# Editing a minibinder against a lipocalin-like protein

A glutamine sits among the aromatic and aliphatic side chains of this target's binding site, offering an amide that can both donate and accept hydrogen bonds. The target is a lipocalin-like domain-containing protein from Bacillaceae, and the binder is a 94-residue minibinder.

Target sequence: MNQKTEKIISGFCGFWELISEKCSYSIGEPPKAGTYQLKIDKGKVQFHVSWVDKDSKKFQVEFSGIPNGIKYPYEDNPHVDTVKYEITSAGDFMSIAYKGNLIINEASRVLSEDGNFLYVTQKVLGPDGELHANSSVYKRQVML

Starting binder: MKKIDVSGLDVNNEEDIKKIVEAIMEVAEDEEELIEFLSQFDREQQIKVLKAAPEKYFDLIEENAGPDFGPDDKEMSRYVYTGAVLHMILKALQ

Modelled complex:
Amino acid sequence: MNQKTEKIISGFCGFWELISEKCSYSIGEPPKAGTYQLKIDKGKVQFHVSWVDKDSKKFQVEFSGIPNGIKYPYEDNPHVDTVKYEITSAGDFMSIAYKGNLIINEASRVLSEDGNFLYVTQKVLGPDGELHANSSVYKRQVML
Amino acid sequence: MKKIDVSGLDVNNEEDIKKIVEAIMEVAEDEEELIEFLSQFDREQQIKVLKAAPEKYFDLIEENAGPDFGPDDKEMSRYVYTGAVLHMILKALQ
């Protein structure tokens, strides 16, 4: 990853704690707790996302991407054949997963001006043919 | 892929149509498999099944989407993909 992209992504890196009452979900309900972690490892951005839903069920996902703004093949999921990770001209961190021309998952990550709040918006195509946007707000934490 | 026997199920029966929708979730991985599964029903029956399917996939997506599930979540990717394909097939039939 180039030096400019690495500097921008470094602002997203760290440990983030969910602010449930600031979330806005079009589909489902906001989690009552969660964490979001980003780190740079060997030219990739590593994501660790966990949450506890309204029914206290626990979830965790991990994924990584090369933030080069170019679609590249994805082999580990039969329902995703390409991915793209990029920093937009506005400095936002986007990821998109595709199956053919279908967008399977799209997420944007936006920092507050002071770098202490993280805004994550996931858009999911529903079985009704409509896009559903779930927006989550996190506060930066100093964690071990 | 497991096959679930839907012979003898009645698409006009609410409980039976739920079983047919669940079978779609268990047996089909792509558009070709979904079309092949649906081919055991006539067009009118296919429309009834496809009108019932969104509720189940909507529930699955609601329960599991969270803040960001990423490209590695195979179950969510399958639910989103299959729901989208079923929606497109329904539109094509109408």
């Amino acid at each position: 990853m180039n030096q400019k992209t690495e500097k921008i992504i470094s602002g997203f890196c760290g440990f983030w704690e969910l602010i449930s009452e600031k979330c806005s979900y079009s589909i489902g309900e906001p989690p009552k707790a969660g964490t979001y972690q980003l780190k740079i490892d060997k030219g990739k951005v590593q994501f660790h996302v966990s949450w506890v839903d309204k029914d206290s069920k626990k979830f965790q996902v991990e994924f990584s991407g090369i933030p080069n703004g170019i679609k590249y093949p994805y082999e580990d999921n039969p329902h995703v054949d390409t991915v793209k990770y990029e920093i937009t001209s506005a400095g936002d961190f986007m990821s998109i997963a595709y199956k053919g021309n279908l967008i399977i998952n799209e997420a944007s990550r936006v920092l507050s001006e002071d770098g202490n709040f993280l805004y994550v918006t996931q858009k999911v195509l529903g079985p009704d043919g409509e896009l559903h946007a779930n927006s989550s707000v996190y506060k930066r934490q100093v964690m071990l | 892929m497991k096959k679930i026997d839907v012979s003898g199920l009645d698409v006009n029966n609410e409980e039976d149509i739920k079983k047919i929708v669940e079978a779609i979730m268990e047996v089909a991985e792509d558009e070709e498999e979904l079309i092949e599964f649906l081919s055991q029903f006539d067009r009118e029956q296919q429309i009834k099944v496809l009108k019932a399917a969104p509720e189940k996939y909507f529930d699955l997506i609601e329960e599991n989407a969270g803040p960001d599930f990423g490209p590695d979540d195979k179950e969510m990717s399958r639910y989103v993909y299959t729901g989208a394909v079923l929606h497109m097939i329904l539109k094509a039939l109408q």

That glutamine is Gln122. The binder meets it with a loop between its third and fourth helices, which themselves lie against the rim of the site. All structures and outcomes here are computed, and none is measured.

Each candidate makes two edits to the working design, the best binder so far, so neither edit can take sole credit or blame.

## Pro71 to Ser, Tyr81 to Asp

The binder's loop residue Pro71 rests against the target's Phe63 and Val83. Tyr81, on helix 4, lies across the target's His79, Lys99, Leu102 and Ile104. With both edits, the complex is predicted to be far less stable.

Ser71 hydrogen-bonds to the target's Tyr74 and Asp81 to its His79, but the old packing is gone. Small polar groups probably cannot make up for the nonpolar surface the rings covered.

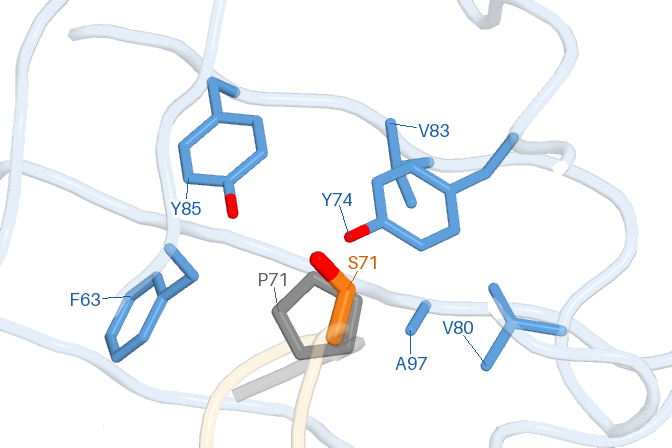
Pro71 to Ser near the target's Phe63, Tyr74 and Val83, with the old side chain gray, the new one orange and target residues blue. The close-ups each come from a single predicted structure, whose polar contacts are dashed; the description keeps to bonds found in a majority of the models.

## Asp73 to Leu, Tyr81 to Arg

In the binder's loop, Asp73 only grazes the target's Val61 and Asn77, while Tyr81 has its broad helix 4 contact. The predicted affinity of this candidate is compromised.

Leu73 finds little to touch, and Arg81 keeps only the target's Lys99, a like charge. Length alone seems a poor substitute for an aromatic face.

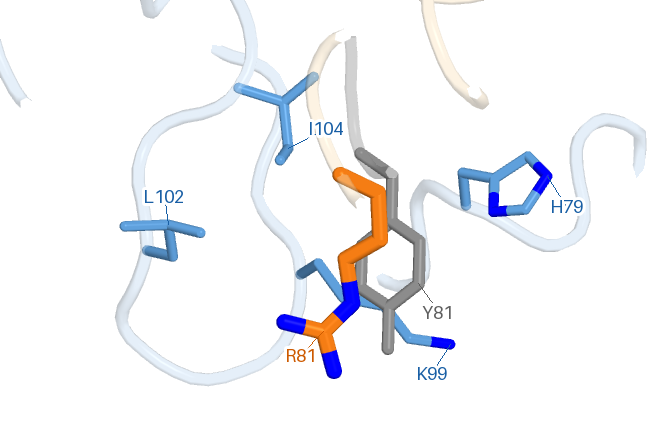
Tyr81 to Arg beside the target's His79, Lys99, Leu102 and Ile104.

## Phe69 to Leu, Gly70 to Ile

The binder's Phe69 leans on the target's Asn105 and Gln122, and Gly70 makes only glancing contact. This candidate should bind less avidly than the working design.

Leu69 keeps the same partners, and Ile70 reaches the target's Val61 and Phe63. However, the binder's Ala65 loses its backbone hydrogen bond to Gln122, suggesting that the edits disturb the loop's shape.

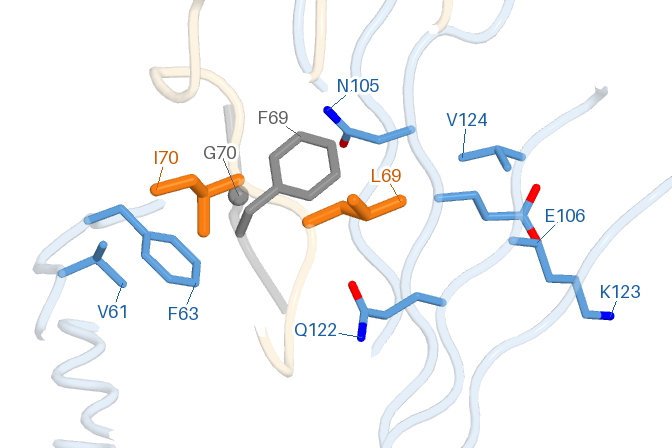
Phe69 to Leu and Gly70 to Ile among the target's Val61, Phe63, Asn105 and Gln122.

## Glu29 to Asp, Phe69 to Ile

Glu29, in a separate binder loop, hydrogen-bonds through its backbone to the target's His79. Phe69 still faces the target's Asn105 and Gln122. With these edits, the modelled complex is more stable, and the candidate becomes the working design.

Asp29 keeps its bond and also nestles against His79. Ile69 switches to the target's Trp51 and Val61 while retaining the backbone bond to Gln122. That greasy patch plausibly suits a branched hydrocarbon side chain.

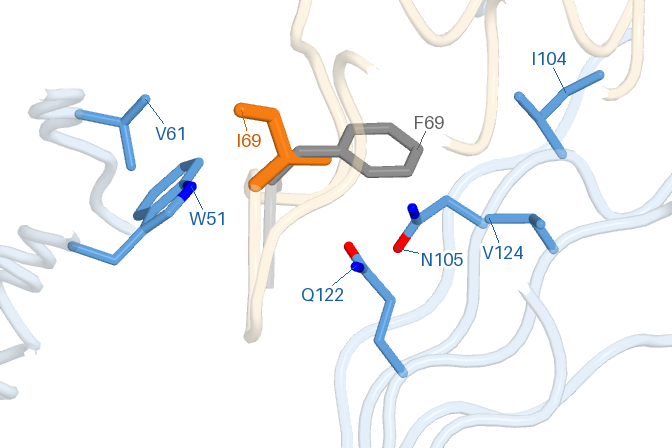
Phe69 to Ile with the target's Trp51, Val61, Asn105 and Gln122.

## Asp29 to Tyr, Asp72 to Phe

The binder's Asp29 touches the target's His79, and its loop residue Asp72 hydrogen-bonds to the target's Tyr74 and Asn77. Predicted affinity is severely compromised.

Tyr29 preserves the His79 contacts. Phe72 sits against the target's Phe63 and Tyr74 but forms no hydrogen bonds, so position 72 may need a small polar group more than another ring.

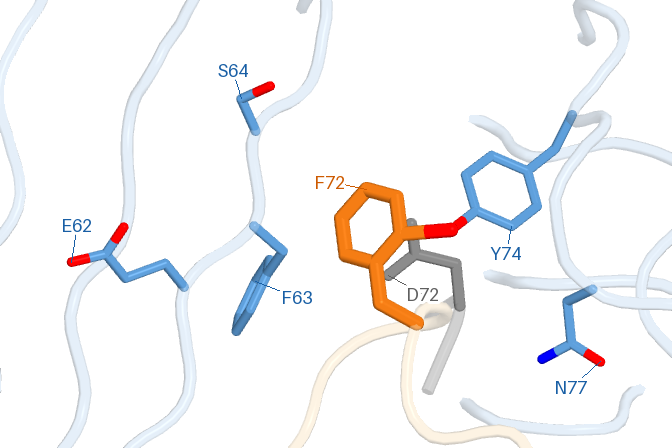
Asp72 to Phe near the target's Phe63, Tyr74 and Asn77.

## Pro67 to His, Gly70 to Val

The binder's Pro67 fits against the target's Pro31 and Trp51, while Gly70 is scarcely engaged. The candidate is expected to bind far less avidly than the working design.

His67 keeps only Trp51, and Val70 meets the target's Val61 and Phe63. The binder loses hydrogen bonds from Ala65 and Gly66 to the target's Gln122, and from Asp68 to its Tyr36. Proline's rigidity and glycine's freedom may both help position this loop.

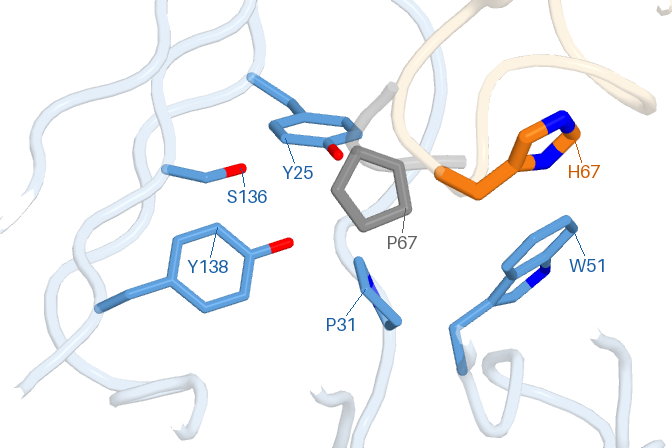
Pro67 to His beside the target's Pro31 and Trp51.

## Gly66 to Tyr, Gly70 to Leu

Of these binder glycines, Gly66 hydrogen-bonds to the target's Gln122 and Gly70 hardly touches anything. With both replaced, the complex is predicted to be much less stable.

Tyr66 reaches the target's Trp51 and Leu70 its Asn105, but binder positions 65 and 66 no longer bond to Gln122. The loop probably cannot accommodate this bulk in its original shape.

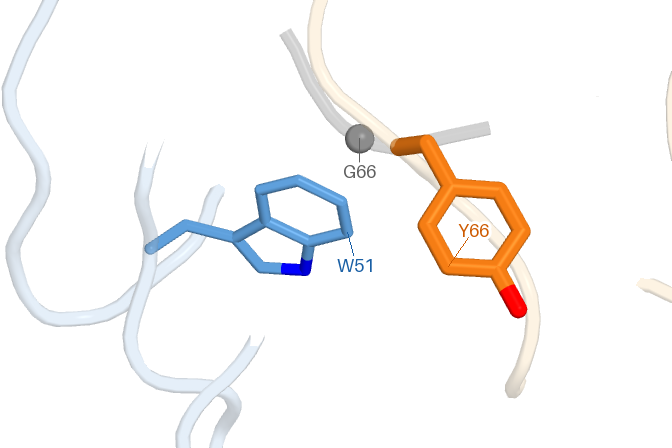
Gly66 to Tyr next to the target's Trp51.

## Asp29 to Asn, Ala65 to Leu

The binder's Asp29 contacts the target's His79, and Ala65, at the start of the loop, bonds through its backbone to the target's Gln122. Predicted affinity is essentially unaltered, so the working design stays.

Leu65 keeps that bond and adds packing against the target's Gln122 and Val124, while Asn29 nearly lets go of His79. The changes may cancel, or both may matter little.

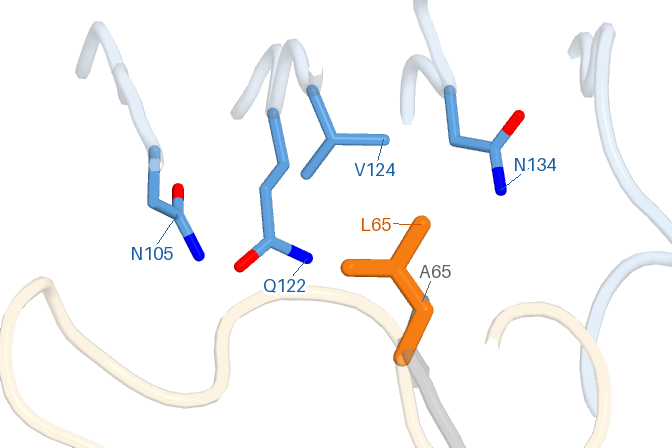
Ala65 to Leu near the target's Gln122 and Val124.

## Asp29 to Ala, Asp72 to Ser

These edits remove the binder's carboxylates beside the target's His79 and Tyr74. The candidate should bind about as avidly as the working design, which is retained.

Ala29 keeps the backbone bond to His79, and Ser72 finds a new one to the backbone of the target's Glu62. Neither negative charge appears essential.

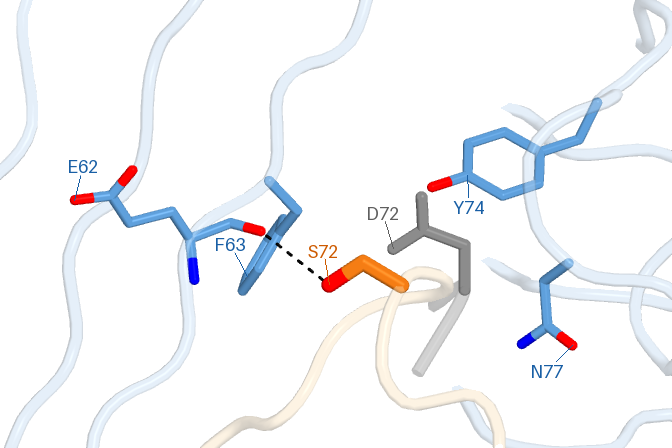
Asp72 to Ser among the target's Glu62, Phe63, Tyr74 and Asn77.

## Pro54 to Lys, Asp72 to Asn

The binder's Pro54, on helix 3, rests on the target's Pro127, and Asp72 bonds to the target's Tyr74 and Asn77. With these edits, the computed complex is more stable, and the candidate becomes the working design.

Lys54 adds a hydrogen bond to Pro127's backbone, and the binder's Phe58 settles onto the target's Leu125 and Gly126. Asn72 bonds to both Tyr74 and the backbone of the target's Glu62, and touches its Phe63. An amide can donate as well as accept, which may let it bridge these partners.

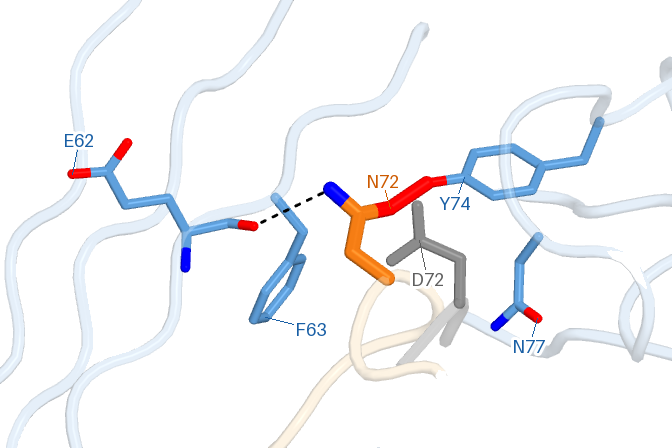
Asp72 to Asn with the target's Glu62, Phe63, Tyr74 and Asn77.

## Gly66 to Met, Gly70 to Tyr

The binder's Gly66 still bonds to the target's Gln122, and Gly70 remains almost free of contact. Predicted affinity falls sharply.

Met66 touches the target's Trp51, and Tyr70 its Val61 and Phe63. Again, binder positions 65 and 66 lose their bonds to Gln122, so the new packing seems to come at the expense of backbone fit.

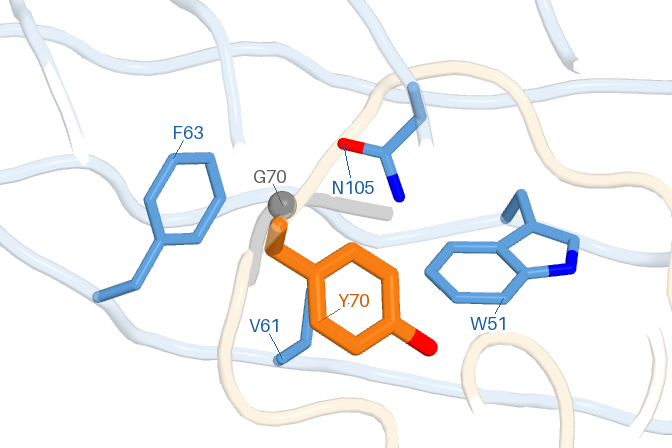
Gly70 to Tyr near the target's Trp51, Val61 and Phe63.

## Asp68 to Lys, Ile69 to Val

The binder's Asp68 forms a salt bridge with the target's Arg109 and a hydrogen bond with its Tyr36. Ile69 lies on the target's Trp51 and Val61. This candidate is expected to bind less avidly than the working design.

Lys68 turns toward the target's Val49, Trp51 and Val61, displacing position 69 toward Asn105 and Gln122. Losing a charge pair and putting a cation in a hydrophobic patch are both likely costs.

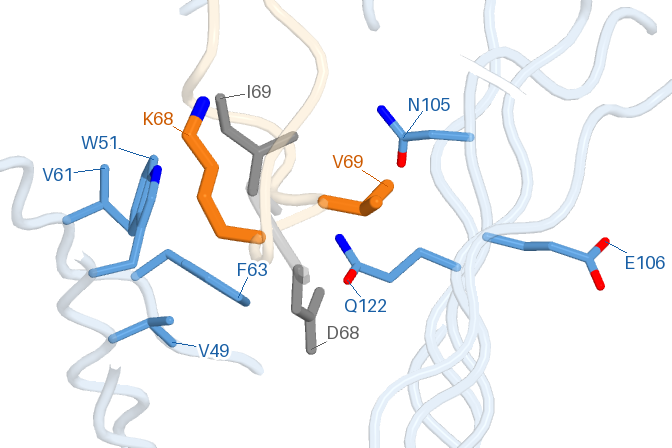
Asp68 to Lys and Ile69 to Val among the target's Val49, Trp51, Val61, Asn105 and Gln122.

## Arg78 to Leu, Ala84 to Arg

On the binder's helix 4, Arg78 touches the target's His79 and Ala84 its Leu102. The edited complex is predicted to be about as stable as before, and the working design stays.

Leu78 keeps His79. Arg84 extends to the target's Leu125 and bonds to the backbone of its Ile103, while the binder's Tyr81 loses His79. Gains and losses may simply balance.

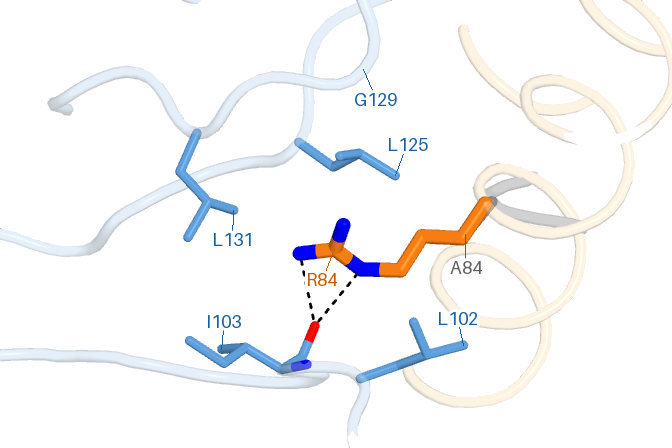
Ala84 to Arg beside the target's Leu102, Ile103 and Leu125.

## Asp68 to Pro, Pro71 to Leu

The binder's Asp68 pairs with the target's Arg109 and Tyr36, and Pro71 sits against the target's Phe63, Tyr74 and Val83. Predicted affinity is compromised.

The binder shifts on the target. Pro68 brushes a broad surface including the target's Tyr25, Val120 and Ser136, but has no salt bridge, and Leu71 loses Val83. Wider contact apparently fails to replace specific pairing.

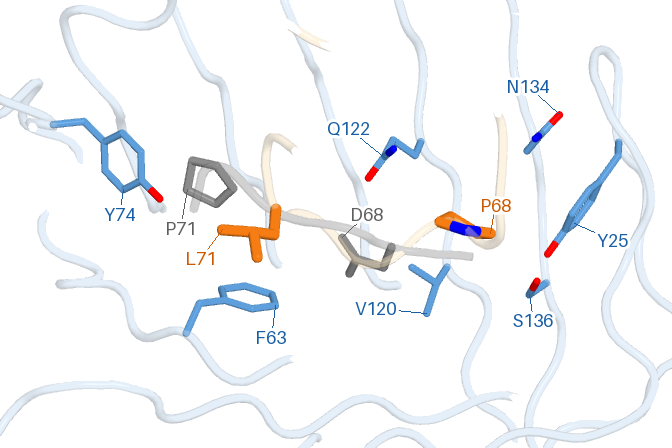
Asp68 to Pro and Pro71 to Leu with the target's Tyr25, Phe63, Tyr74, Val120 and Ser136.

## Pro67 to Ala, Ala84 to Ile

The binder's Pro67 contacts the target's Pro31 and Trp51, and Ala84 its Leu102. This candidate should bind less avidly than the working design.

Ala67 gives up Pro31, while Ile84 adds the target's Leu125. Since a large arginine was tolerated at 84 in another pairing, the missing proline ring is the likelier cause.

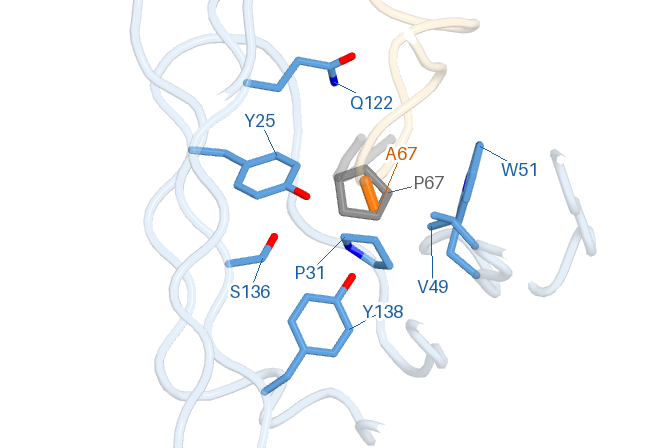
Pro67 to Ala near the target's Pro31 and Trp51.

## Glu62 to Gln, Lys74 to Tyr

The binder's Glu62, on helix 3, touches the target's Ile27 and Gly28. Its Lys74, on helix 4, lies along the target's Asn77 and Pro78. With both edits, the modelled complex is less stable.

Gln62 keeps only Ile27, and the binder's new Tyr74 moves toward the target's Pro78 and His79. The binder's Ala65 also loses its bond to the target's Gln122, hinting that helix edits can unsettle the loop.

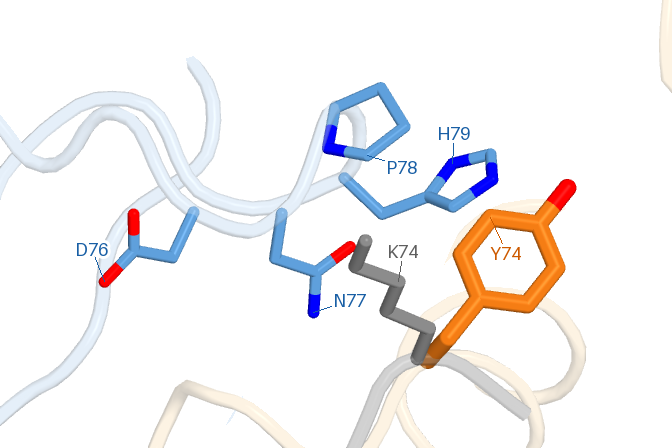
Lys74 to Tyr beside the target's Asn77, Pro78 and His79.

## Phe58 to Leu, Glu63 to Ile

On the binder's helix 3, Phe58 covers the target's Leu125, Gly126 and Pro127, while Glu63 just skims the target's Phe59. Predicted affinity is reduced.

Leu58 keeps Pro127 and meets the target's Ile27 but leaves Leu125 and Gly126, and Ile63 gains nothing. A flat ring may cover this stretch better than leucine does.

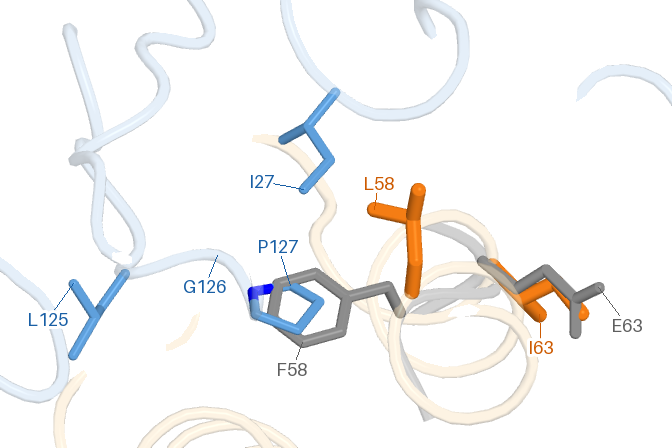
Phe58 to Leu and Glu63 to Ile near the target's Ile27, Leu125, Gly126 and Pro127.

## The final design

The best design overall carries Glu29 to Asp, Pro54 to Lys, Phe69 to Ile and Asp72 to Asn. It is predicted to bind far better than the starting binder, and its interface is modelled with confidence.

Final binder: MKKIDVSGLDVNNEEDIKKIVEAIMEVADDEEELIEFLSQFDREQQIKVLKAAKEKYFDLIEENAGPDIGPNDKEMSRYVYTGAVLHMILKALQ

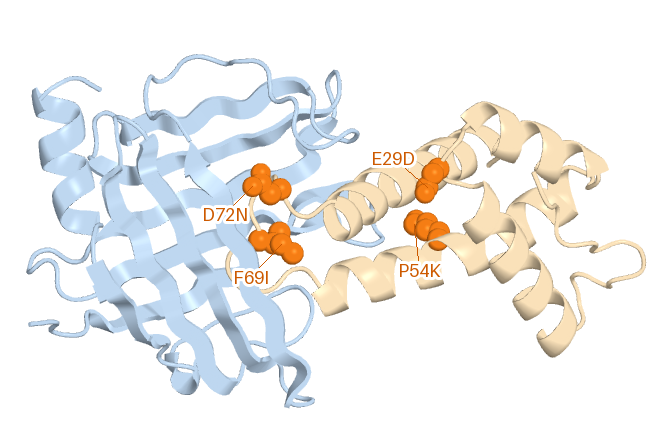
The final complex, with the target pale blue, the binder pale orange and side chains that differ from the start as orange spheres.

## What this target wants

The predictions favor a binder loop whose backbone bonds to the target's Gln122 at positions 65, 66 and 69, with glycine at 66 and 70 and proline at 67 and 71. They favor aspartate at 68 for the target's Arg109 and Tyr36, isoleucine at 69 for its Trp51 and Val61, and a small polar residue at 72, preferably asparagine.

On the binder's helices, they favor Lys54 and Phe58 against the target's Pro127 region, and Tyr81 across its Leu102 and Ile104. Binder positions 29, 65 and 78 appear more forgiving.

Because the edits came in pairs, these preferences are inferences. They argue against bulk in place of the loop glycines, a ring at 72, loss of the acid at 68 and charge at 81. Extra packing does not compensate, in these models, when the backbone bonds to Gln122 are lost.